# Side-chain swaps in a nanobody against the chaperone Tir

The target is the molecular chaperone Tir from Verrucomicrobiota.

Target sequence: METLKQYLATLKNTLGLDKLELNDDNQTYLLFDDIILVQITYKDDDSVELLAKLGVVDADNEALYQRIMEANLFWNGTEGAILSMDPVSQSIELVRRELMPDIPDYKFFEKRIESFVNVAEHWIKTIAEESGSEANAAVGMQI

Starting nanobody, numbered sequentially along the chain: EVQLVESGGGVVQPGGSLRLSCVASRIIISSRPMAWYRQTPGNQRDWLATIRPDGSPNYADSVKGRFTVSRDNAKNTVYLQMNSLRPEDTALYYCRDLLWGYWGQGTLVTVSS

Predicted starting complex, target first:
């Protein structure tokens, strides 16, 4: 926990933020370009978890779900993160979890954040472009 | 924090028109896909229309040609223009942010003679 607190303090200064501190739930947040909201959580096993919501995808968008599955193969489309779906909201989420000892210094931590943000940005834009596809119209209401 | 507030619902006769509004706070609607859904009691929420960041729309087959989604970026507001309304369109109508998944509280539309 103390190592992560030190990295967040350095990152706060690097980004010119007034505050970047873990809350009572061991979480903090970064917002990039109005749309890339990164949640940072410290976990009980001395790991750090990065999470970003990438957008809601309709359940019948088979082509987009196939691309998501392919991107996870050996992390080819995620740079070490995973793409998953929250089944309640149908939101696609980008998640990366790493043990703190595997992040040996601040420069590694900064690169992890940068990589995660870049991947998140790509997928947010991809999902937004495909949300309105005519081929993916939802089933109409039954009465 | 993030709030979506729908308005413009009401009672209308079959064949009538209504315009729904969704005012957003703490998000910028032009940066993300925004959508309209509707729900009848005991059923899941059904997708109706999406407006993409580039302004292009998409519609469910059940409403295509009758409903038009649009937005006013200066007012941070999404609209649903509903024409040729039918009794089957009676539902609670919701606005949704498709980036982070936020829902509005809904506005009731009743189509009844």
């Amino acid at each position: 926990m103390e190592t992560l607190k030190q990295y967040l303090a350095t990152l706060k200064n690097t980004l010119g933020l007034d505050k970047l501190e873990l809350n009572d739930d061991n979480q903090t947040y970064l917002l990039f370009d109005d749309i890339i909201l990164v949640q940072i959580t410290y976990k009980d096993d001395d790991s750090v978890e990065l999470l970003a919501k990438l957008g809601v995808v309709d359940a019948d968008n088979e082509a987009l779900y196939q691309r998501i599955m392919e991107a996870n193969l050996f992390w080819n489309g995620t740079e070490g993160a995973i793409l998953s779906m929250d089944p309640v909201s149908q939101s696609i989420e980008l998640v990366r979890r790493e043990l703190m000892p595997d992040i040996p210094d601040y420069k590694f931590f900064e690169k992890r954040i940068e990589s995660f943000v870049n991947v998140a940005e790509h997928w947010i834009k991809t999902i937004a472009e495909e949300s309105g596809s005519e081929a993916n119209a939802a089933v109409g209401m039954q009465i | 924090e993030v709030q979506l507030v729908e308005s413009g619902g009401g009672v209308v006769q079959p064949g009538g028109s209504l315009r729904l509004s969704c005012v957003a706070s703490r998000i910028i609607i032009s940066s993300r896909p925004m959508a309209w859904y509707r729900q009848t009691p005991g059923n899941q929420r059904d997708w109706l229309a999406t407006i993409r960041p580039d302004g292009s729309p998409n519609y469910a087959d059940s409403v295509k040609g009758r409903f038009t989604v649009s937005r006013d970026n200066a007012k941070n507001t999404v609209y649903l223009q509903m024409n040729s309304l039918r009794p089957e369109d009676t539902a609670l109508y919701y606005c949704r942010d498709l980036l982070w998944g936020y829902w509005g509280q809904g506005t009731l539309v009743t189509v009844s003679s």

All structures and changes in binding described here are computational predictions, not measurements.

## Arg52Gly

What happens when the nanobody's Arg52, in CDR2, becomes glycine? The mutant scores below the starting design. Arginine only brushes the target around Ala128 to Ser133, and glycine makes no steady contact. The pose also shifts, and the binder's Ile28, Ser31 and Arg32 lose interactions with target Asp34, so Arg52 may help orient the nanobody.

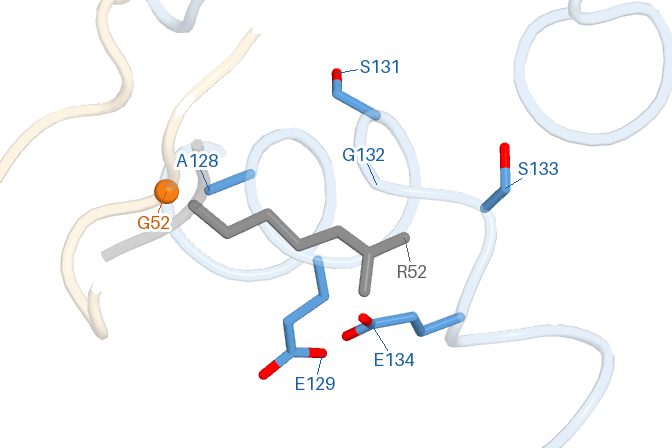
Arg52Gly near target Ala128, Glu129 and Ser131 to Glu134, with the old side chain gray, the new one orange and target residues blue. Only one of the repeated predictions is pictured each time, with dashes for its possible hydrogen bonds; the text follows the consensus of the predictions, so the two can differ.

## Arg32His

How does histidine fare in place of Arg32 in CDR1? Predicted affinity decreases. Histidine keeps arginine's hydrogen bond to the backbone of target Asp34 but loses the salt bridge, as expected of a shorter, mostly neutral side chain. The nanobody shifts, bringing its Trp100 against target Lys53 while its Ser31 and Pro33 lose contacts.

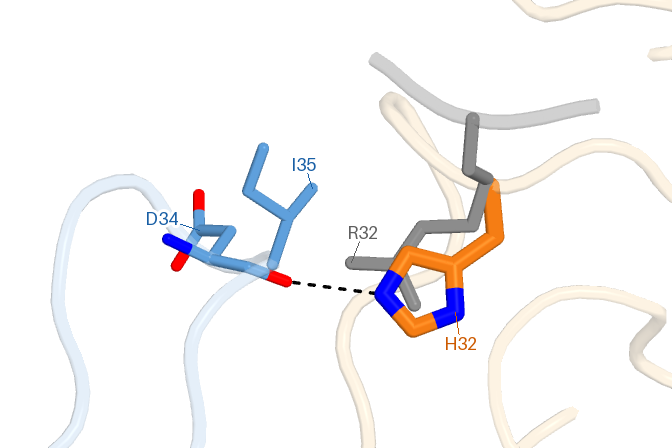
Arg32His beside target Asp34 and Ile35.

## Leu99Ile

What if Leu99 in CDR3 becomes its isomer, isoleucine? This mutant scores far below the running best, still the starting design. Leucine nestles among target Ile35, Leu54 and Ile124 and forms a backbone hydrogen bond with target Gly55. With isoleucine, the nanobody cannot be placed reliably, which suggests that this hydrophobic patch is sensitive to shape.

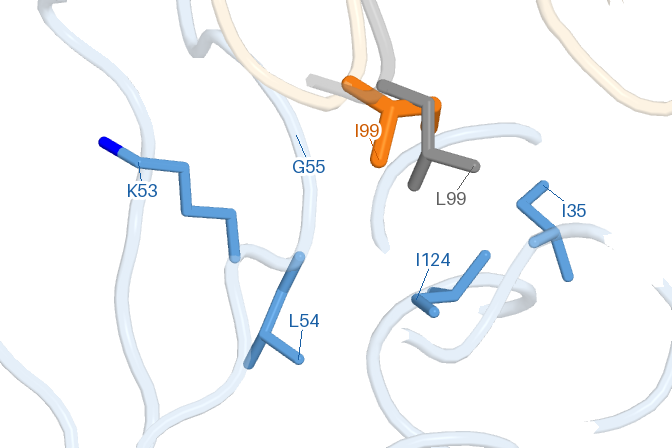
Leu99Ile among target Ile35, Leu54, Gly55 and Ile124.

## Arg96His

What does swapping CDR3's Arg96 for histidine do? Predicted affinity decreases sharply. Arginine lies against target Val56 and hydrogen-bonds to the backbone of target Ser89. The mutant has no dependable binding geometry, so its contacts cannot explain the drop.

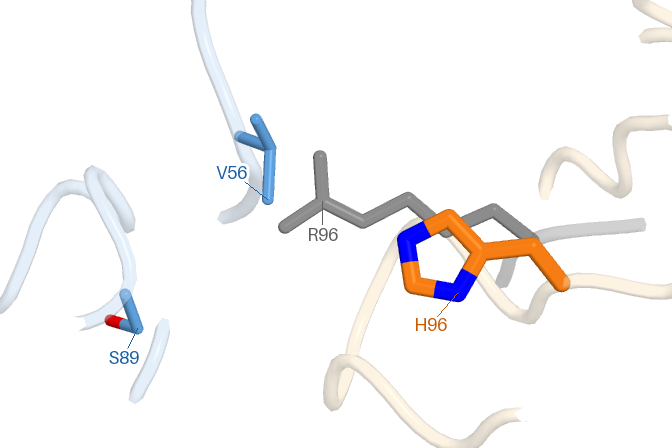
Arg96His near target Val56 and Ser89.

## Leu98Lys

How does lysine compare with Leu98 in CDR3? It scores above the running best, and the swap is carried forward. Like leucine, lysine rests against target Val56 and shares a backbone hydrogen bond with it. Its charged tip also forms a salt bridge with Asp58 in a target loop, a plausible source of the gain.

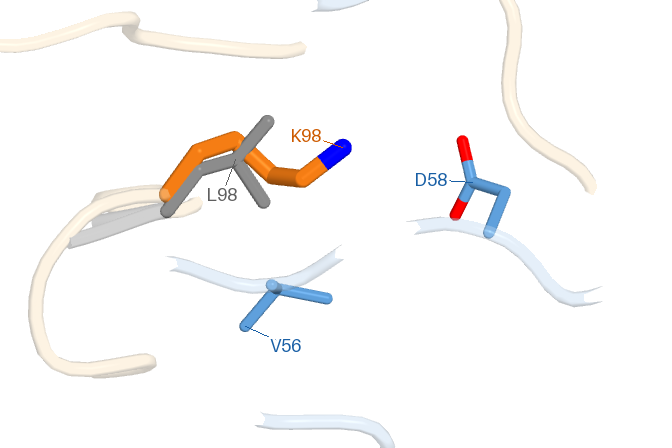
Leu98Lys beside target Val56 and Asp58.

## Leu99Met

What about methionine in place of Leu99? Predicted affinity decreases steeply, and the binding mode becomes uncertain. Methionine is hydrophobic too, but its flexible, unbranched chain may not reproduce leucine's fit against target Ile35, Leu54 and Ile124.

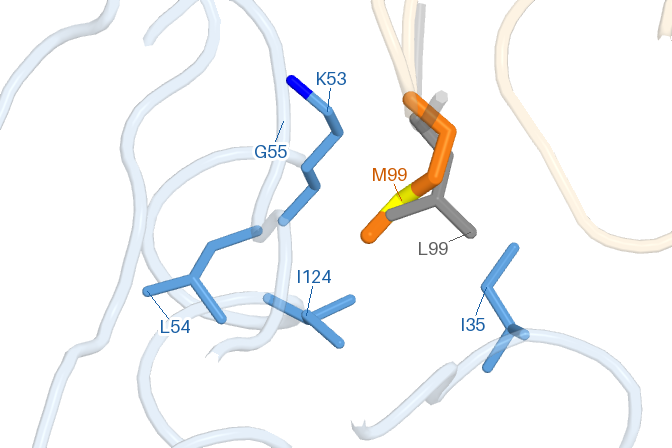
Leu99Met among target Ile35, Leu54, Gly55 and Ile124.

## Arg52Phe

Where does replacing Arg52 with phenylalanine leave the design? It scores far below the running best. The ring settles against target Ser131 and Gly132, which arginine only grazes. However, binder Pro33 loses target Ala128 and Ser131, and binder Arg32 loses its salt bridge. The local packing seems to come at the expense of CDR1.

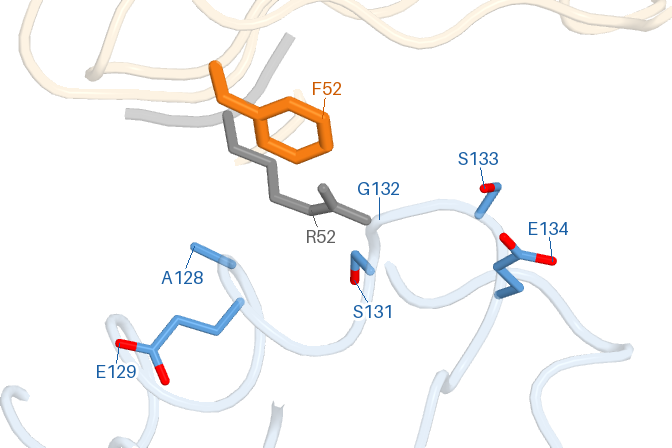
Arg52Phe near target Ala128, Glu129 and Ser131 to Glu134.

## Arg96Gln

What happens when Arg96 becomes glutamine? Predicted affinity increases, and the swap joins Leu98Lys in the running best. The contacts do not explain this, since glutamine only skims target Val56 and drops the hydrogen bond to target Ser89. Removing the charge is unlikely to be the whole story, given how poorly histidine does here.

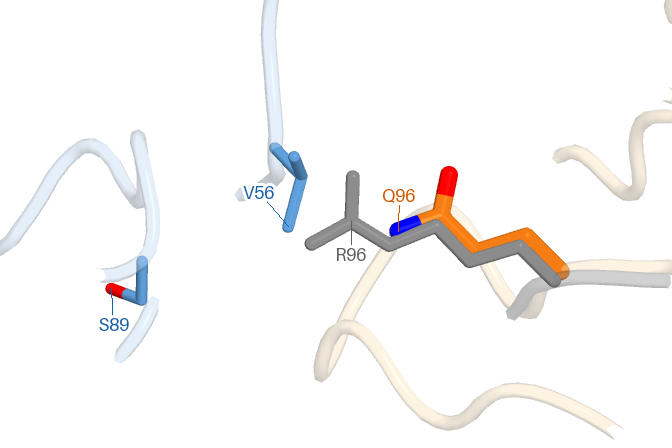
Arg96Gln near target Val56 and Ser89.

## Arg32Asn

How does the design respond to asparagine in place of Arg32? The mutant scores far below the running best and has no trustworthy pose. By this stage arginine hydrogen-bonds to the backbone of target Asp34 without the salt bridge. Both asparagine and histidine are shorter, so reach may matter.

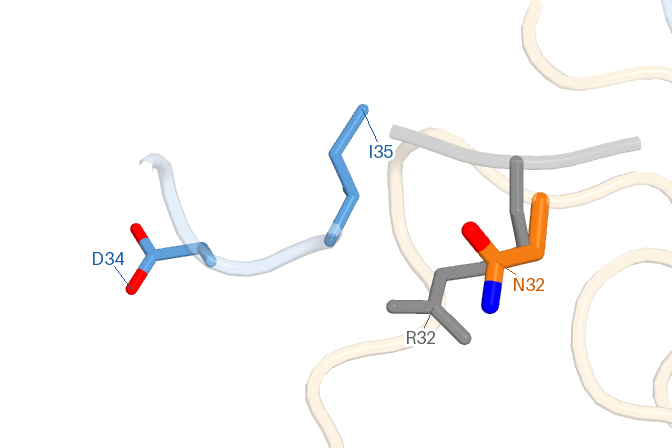
Arg32Asn beside target Asp34 and Ile35.

## Asn58His

What comes of changing the binder's Asn58, in CDR2, to histidine? It scores above the running best and is kept alongside Leu98Lys and Arg96Gln. Just before the swap, asparagine makes only glancing contact with the target loop around Gly132. Histidine sits against that glycine, whose lack of a side chain probably lets a flat ring approach the backbone.

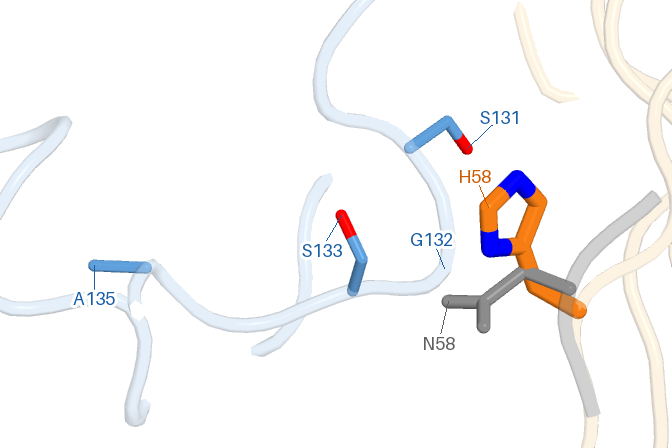
Asn58His beside target Ser131, Gly132, Ser133 and Ala135.

## Leu99Ile on the updated design

How does isoleucine at position 99 fare with those three swaps in place? Predicted affinity again decreases sharply. This time there is a pose to inspect: isoleucine keeps target Ile35 and the backbone bond to Gly55, but loses Leu54 and Ile124. Branching nearer the backbone apparently limits its reach. New contacts from binder Arg32 and Trp100 to target Ile35 do not compensate.

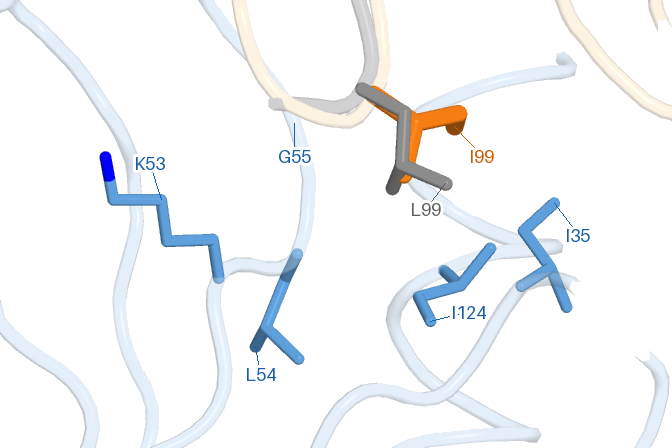
Leu99Ile in the updated design, among target Ile35, Leu54, Gly55 and Ile124.

## Pro53Val

What if CDR2's Pro53 becomes valine? The mutant scores below the running best. Proline leans on Ala128 in a target helix, whereas valine hardly reaches it, and binder His58 loses contact with target Gly132. Proline's rigid ring may hold the loop in a shape that serves both contacts.

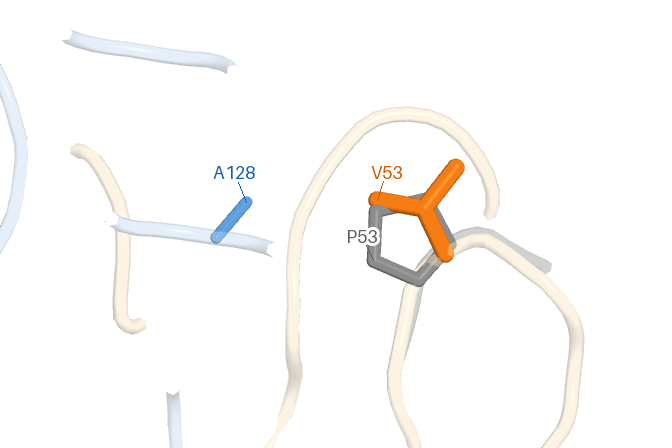
Pro53Val beside target Ala128.

## Leu99Val

How does the smaller valine compare with Leu99? It scores far below the running best. Valine retains target Ile35 and Ile124 and the backbone bond to Gly55, and binder Arg32 and Trp100 again gain contacts with target Ile35. Like isoleucine, though, it misses target Leu54, which suggests that this contact matters.

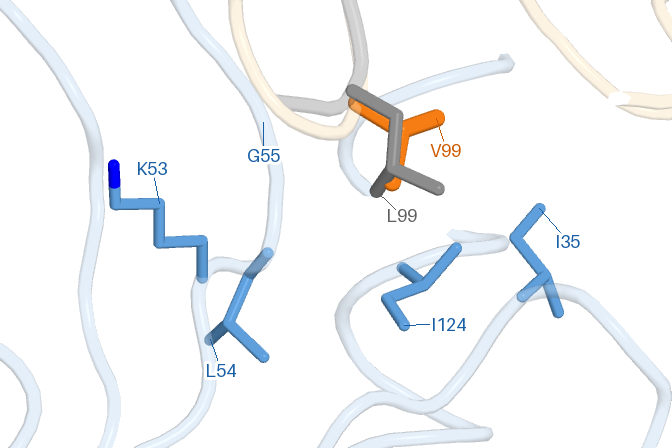
Leu99Val among target Ile35, Leu54, Gly55 and Ile124.

## Gly101Pro

What does proline do in place of CDR3's Gly101? Predicted affinity decreases greatly, and no reliable pose emerges. Glycine scarcely meets target Val56, so the cause may lie within the binder, where proline could distort the backbone that positions Lys98, Leu99 and Trp100.

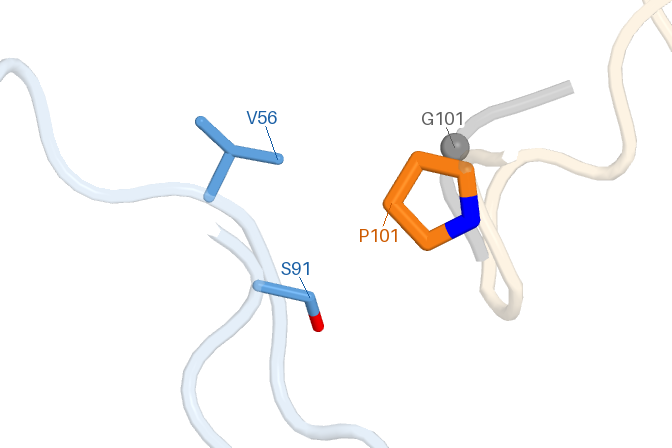
Gly101Pro near target Val56 and Ser91.

## Thr50Phe

What follows from swapping Thr50 in CDR2 for phenylalanine? The mutant scores far below the running best. Both residues touch target Ser131 and Gly132, but the larger ring appears to crowd its neighbors. Binder Pro33 and Trp47 lose their packing against this loop, and binder Arg52 loses a hydrogen bond it now makes to the backbone of target Ser131.

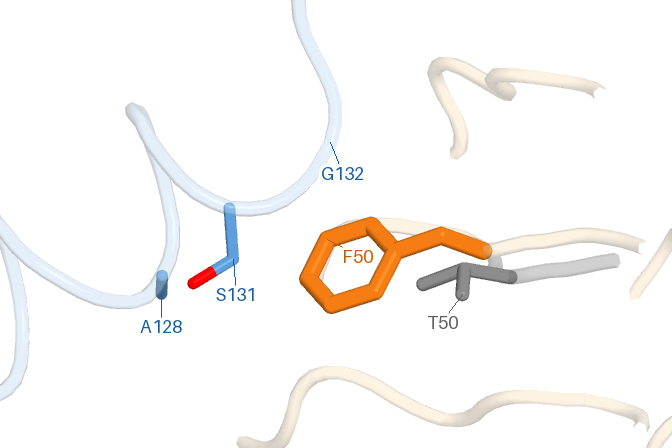
Thr50Phe beside target Ala128, Ser131 and Gly132.

## Leu99Pro

What about proline instead of Leu99? Predicted affinity decreases steeply, leaving the nanobody's placement unclear. Proline lacks leucine's reach toward the target's hydrophobic patch, and its constrained backbone may also upset the hydrogen bond with target Gly55.

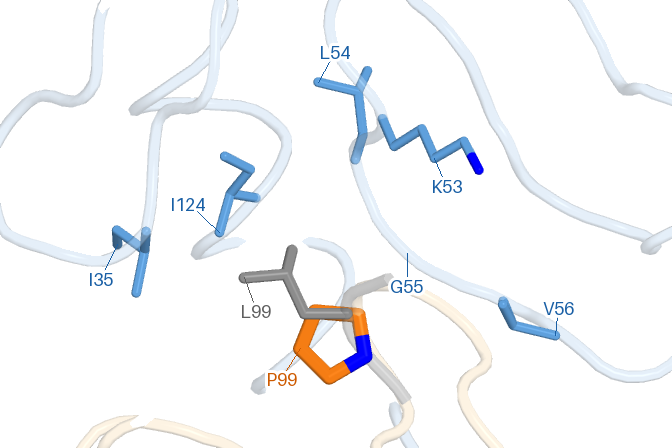
Leu99Pro laid onto the earlier design's pose, near target Ile35, Lys53 to Val56 and Ile124.

## Gly101Asp

How does aspartate fare in place of Gly101? It scores below the running best. Aspartate presses against target Val56, which glycine only brushes, while binder Lys98 loses its packing there. A carboxylate is probably a poorer partner for valine than lysine's hydrocarbon stem.

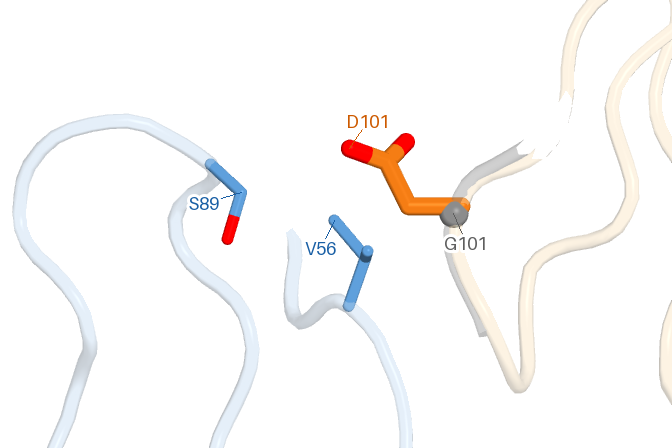
Gly101Asp near target Val56 and Ser89.

## Leu99Tyr

What happens when Leu99 becomes tyrosine? The mutant scores far below the running best, with no convincing bound arrangement. A bulky ring with a polar tip probably fits poorly where leucine meets target Ile35, Leu54 and Ile124.

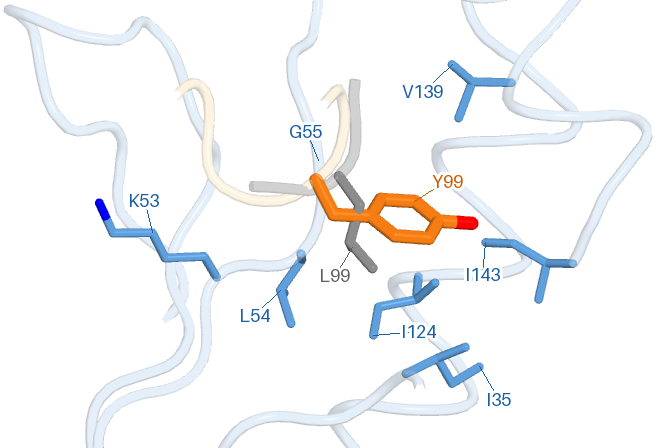
Leu99Tyr among target Ile35, Leu54, Ile124, Val139 and Ile143.

## Leu98Lys, Arg96Gln and Asn58His together

The best design overall carries these three swaps. It scores far above the starting nanobody, and its interface is predicted with confidence.

Final sequence: EVQLVESGGGVVQPGGSLRLSCVASRIIISSRPMAWYRQTPGNQRDWLATIRPDGSPHYADSVKGRFTVSRDNAKNTVYLQMNSLRPEDTALYYCQDKLWGYWGQGTLVTVSS

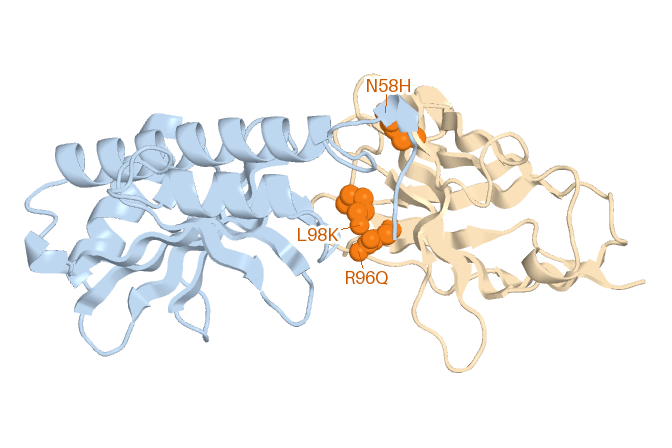
The final complex, with the target pale blue, the binder pale orange and its changed side chains His58, Gln96 and Lys98 as orange spheres.

## What this target wants from a binder

The predictions favor a precisely shaped hydrophobic anchor in CDR3. Binder Leu99 meets target Ile35, Leu54 and Ile124, and all five replacements tried score far below it. Next door, Trp100, which is never swapped, covers target Leu31, Ile35 and Leu37, while backbone hydrogen bonds tie the loop to target Gly55 and Val56. Lysine is preferred to leucine at binder position 98, although its salt bridge to target Asp58 is absent from the final model. Glutamine is favored at position 96, for reasons the contacts do not reveal.

In CDR1, the predictions favor the long Arg32 reaching the backbone of target Asp34. The target stretch from Ala128 to Gly132 is best met by the binder's compact Thr50, rigid Pro53 and flat His58, along with Arg52, which ends up hydrogen-bonding to the backbones of target Glu129 and Ser131.

The swaps to avoid, by these predictions, are phenylalanine at binder position 50 or 52, shorter side chains at 32 or 52, valine at 53, proline or aspartate at 101, and departures from leucine at 99. Several of these add a contact while costing others, so a swap is best judged across the whole interface.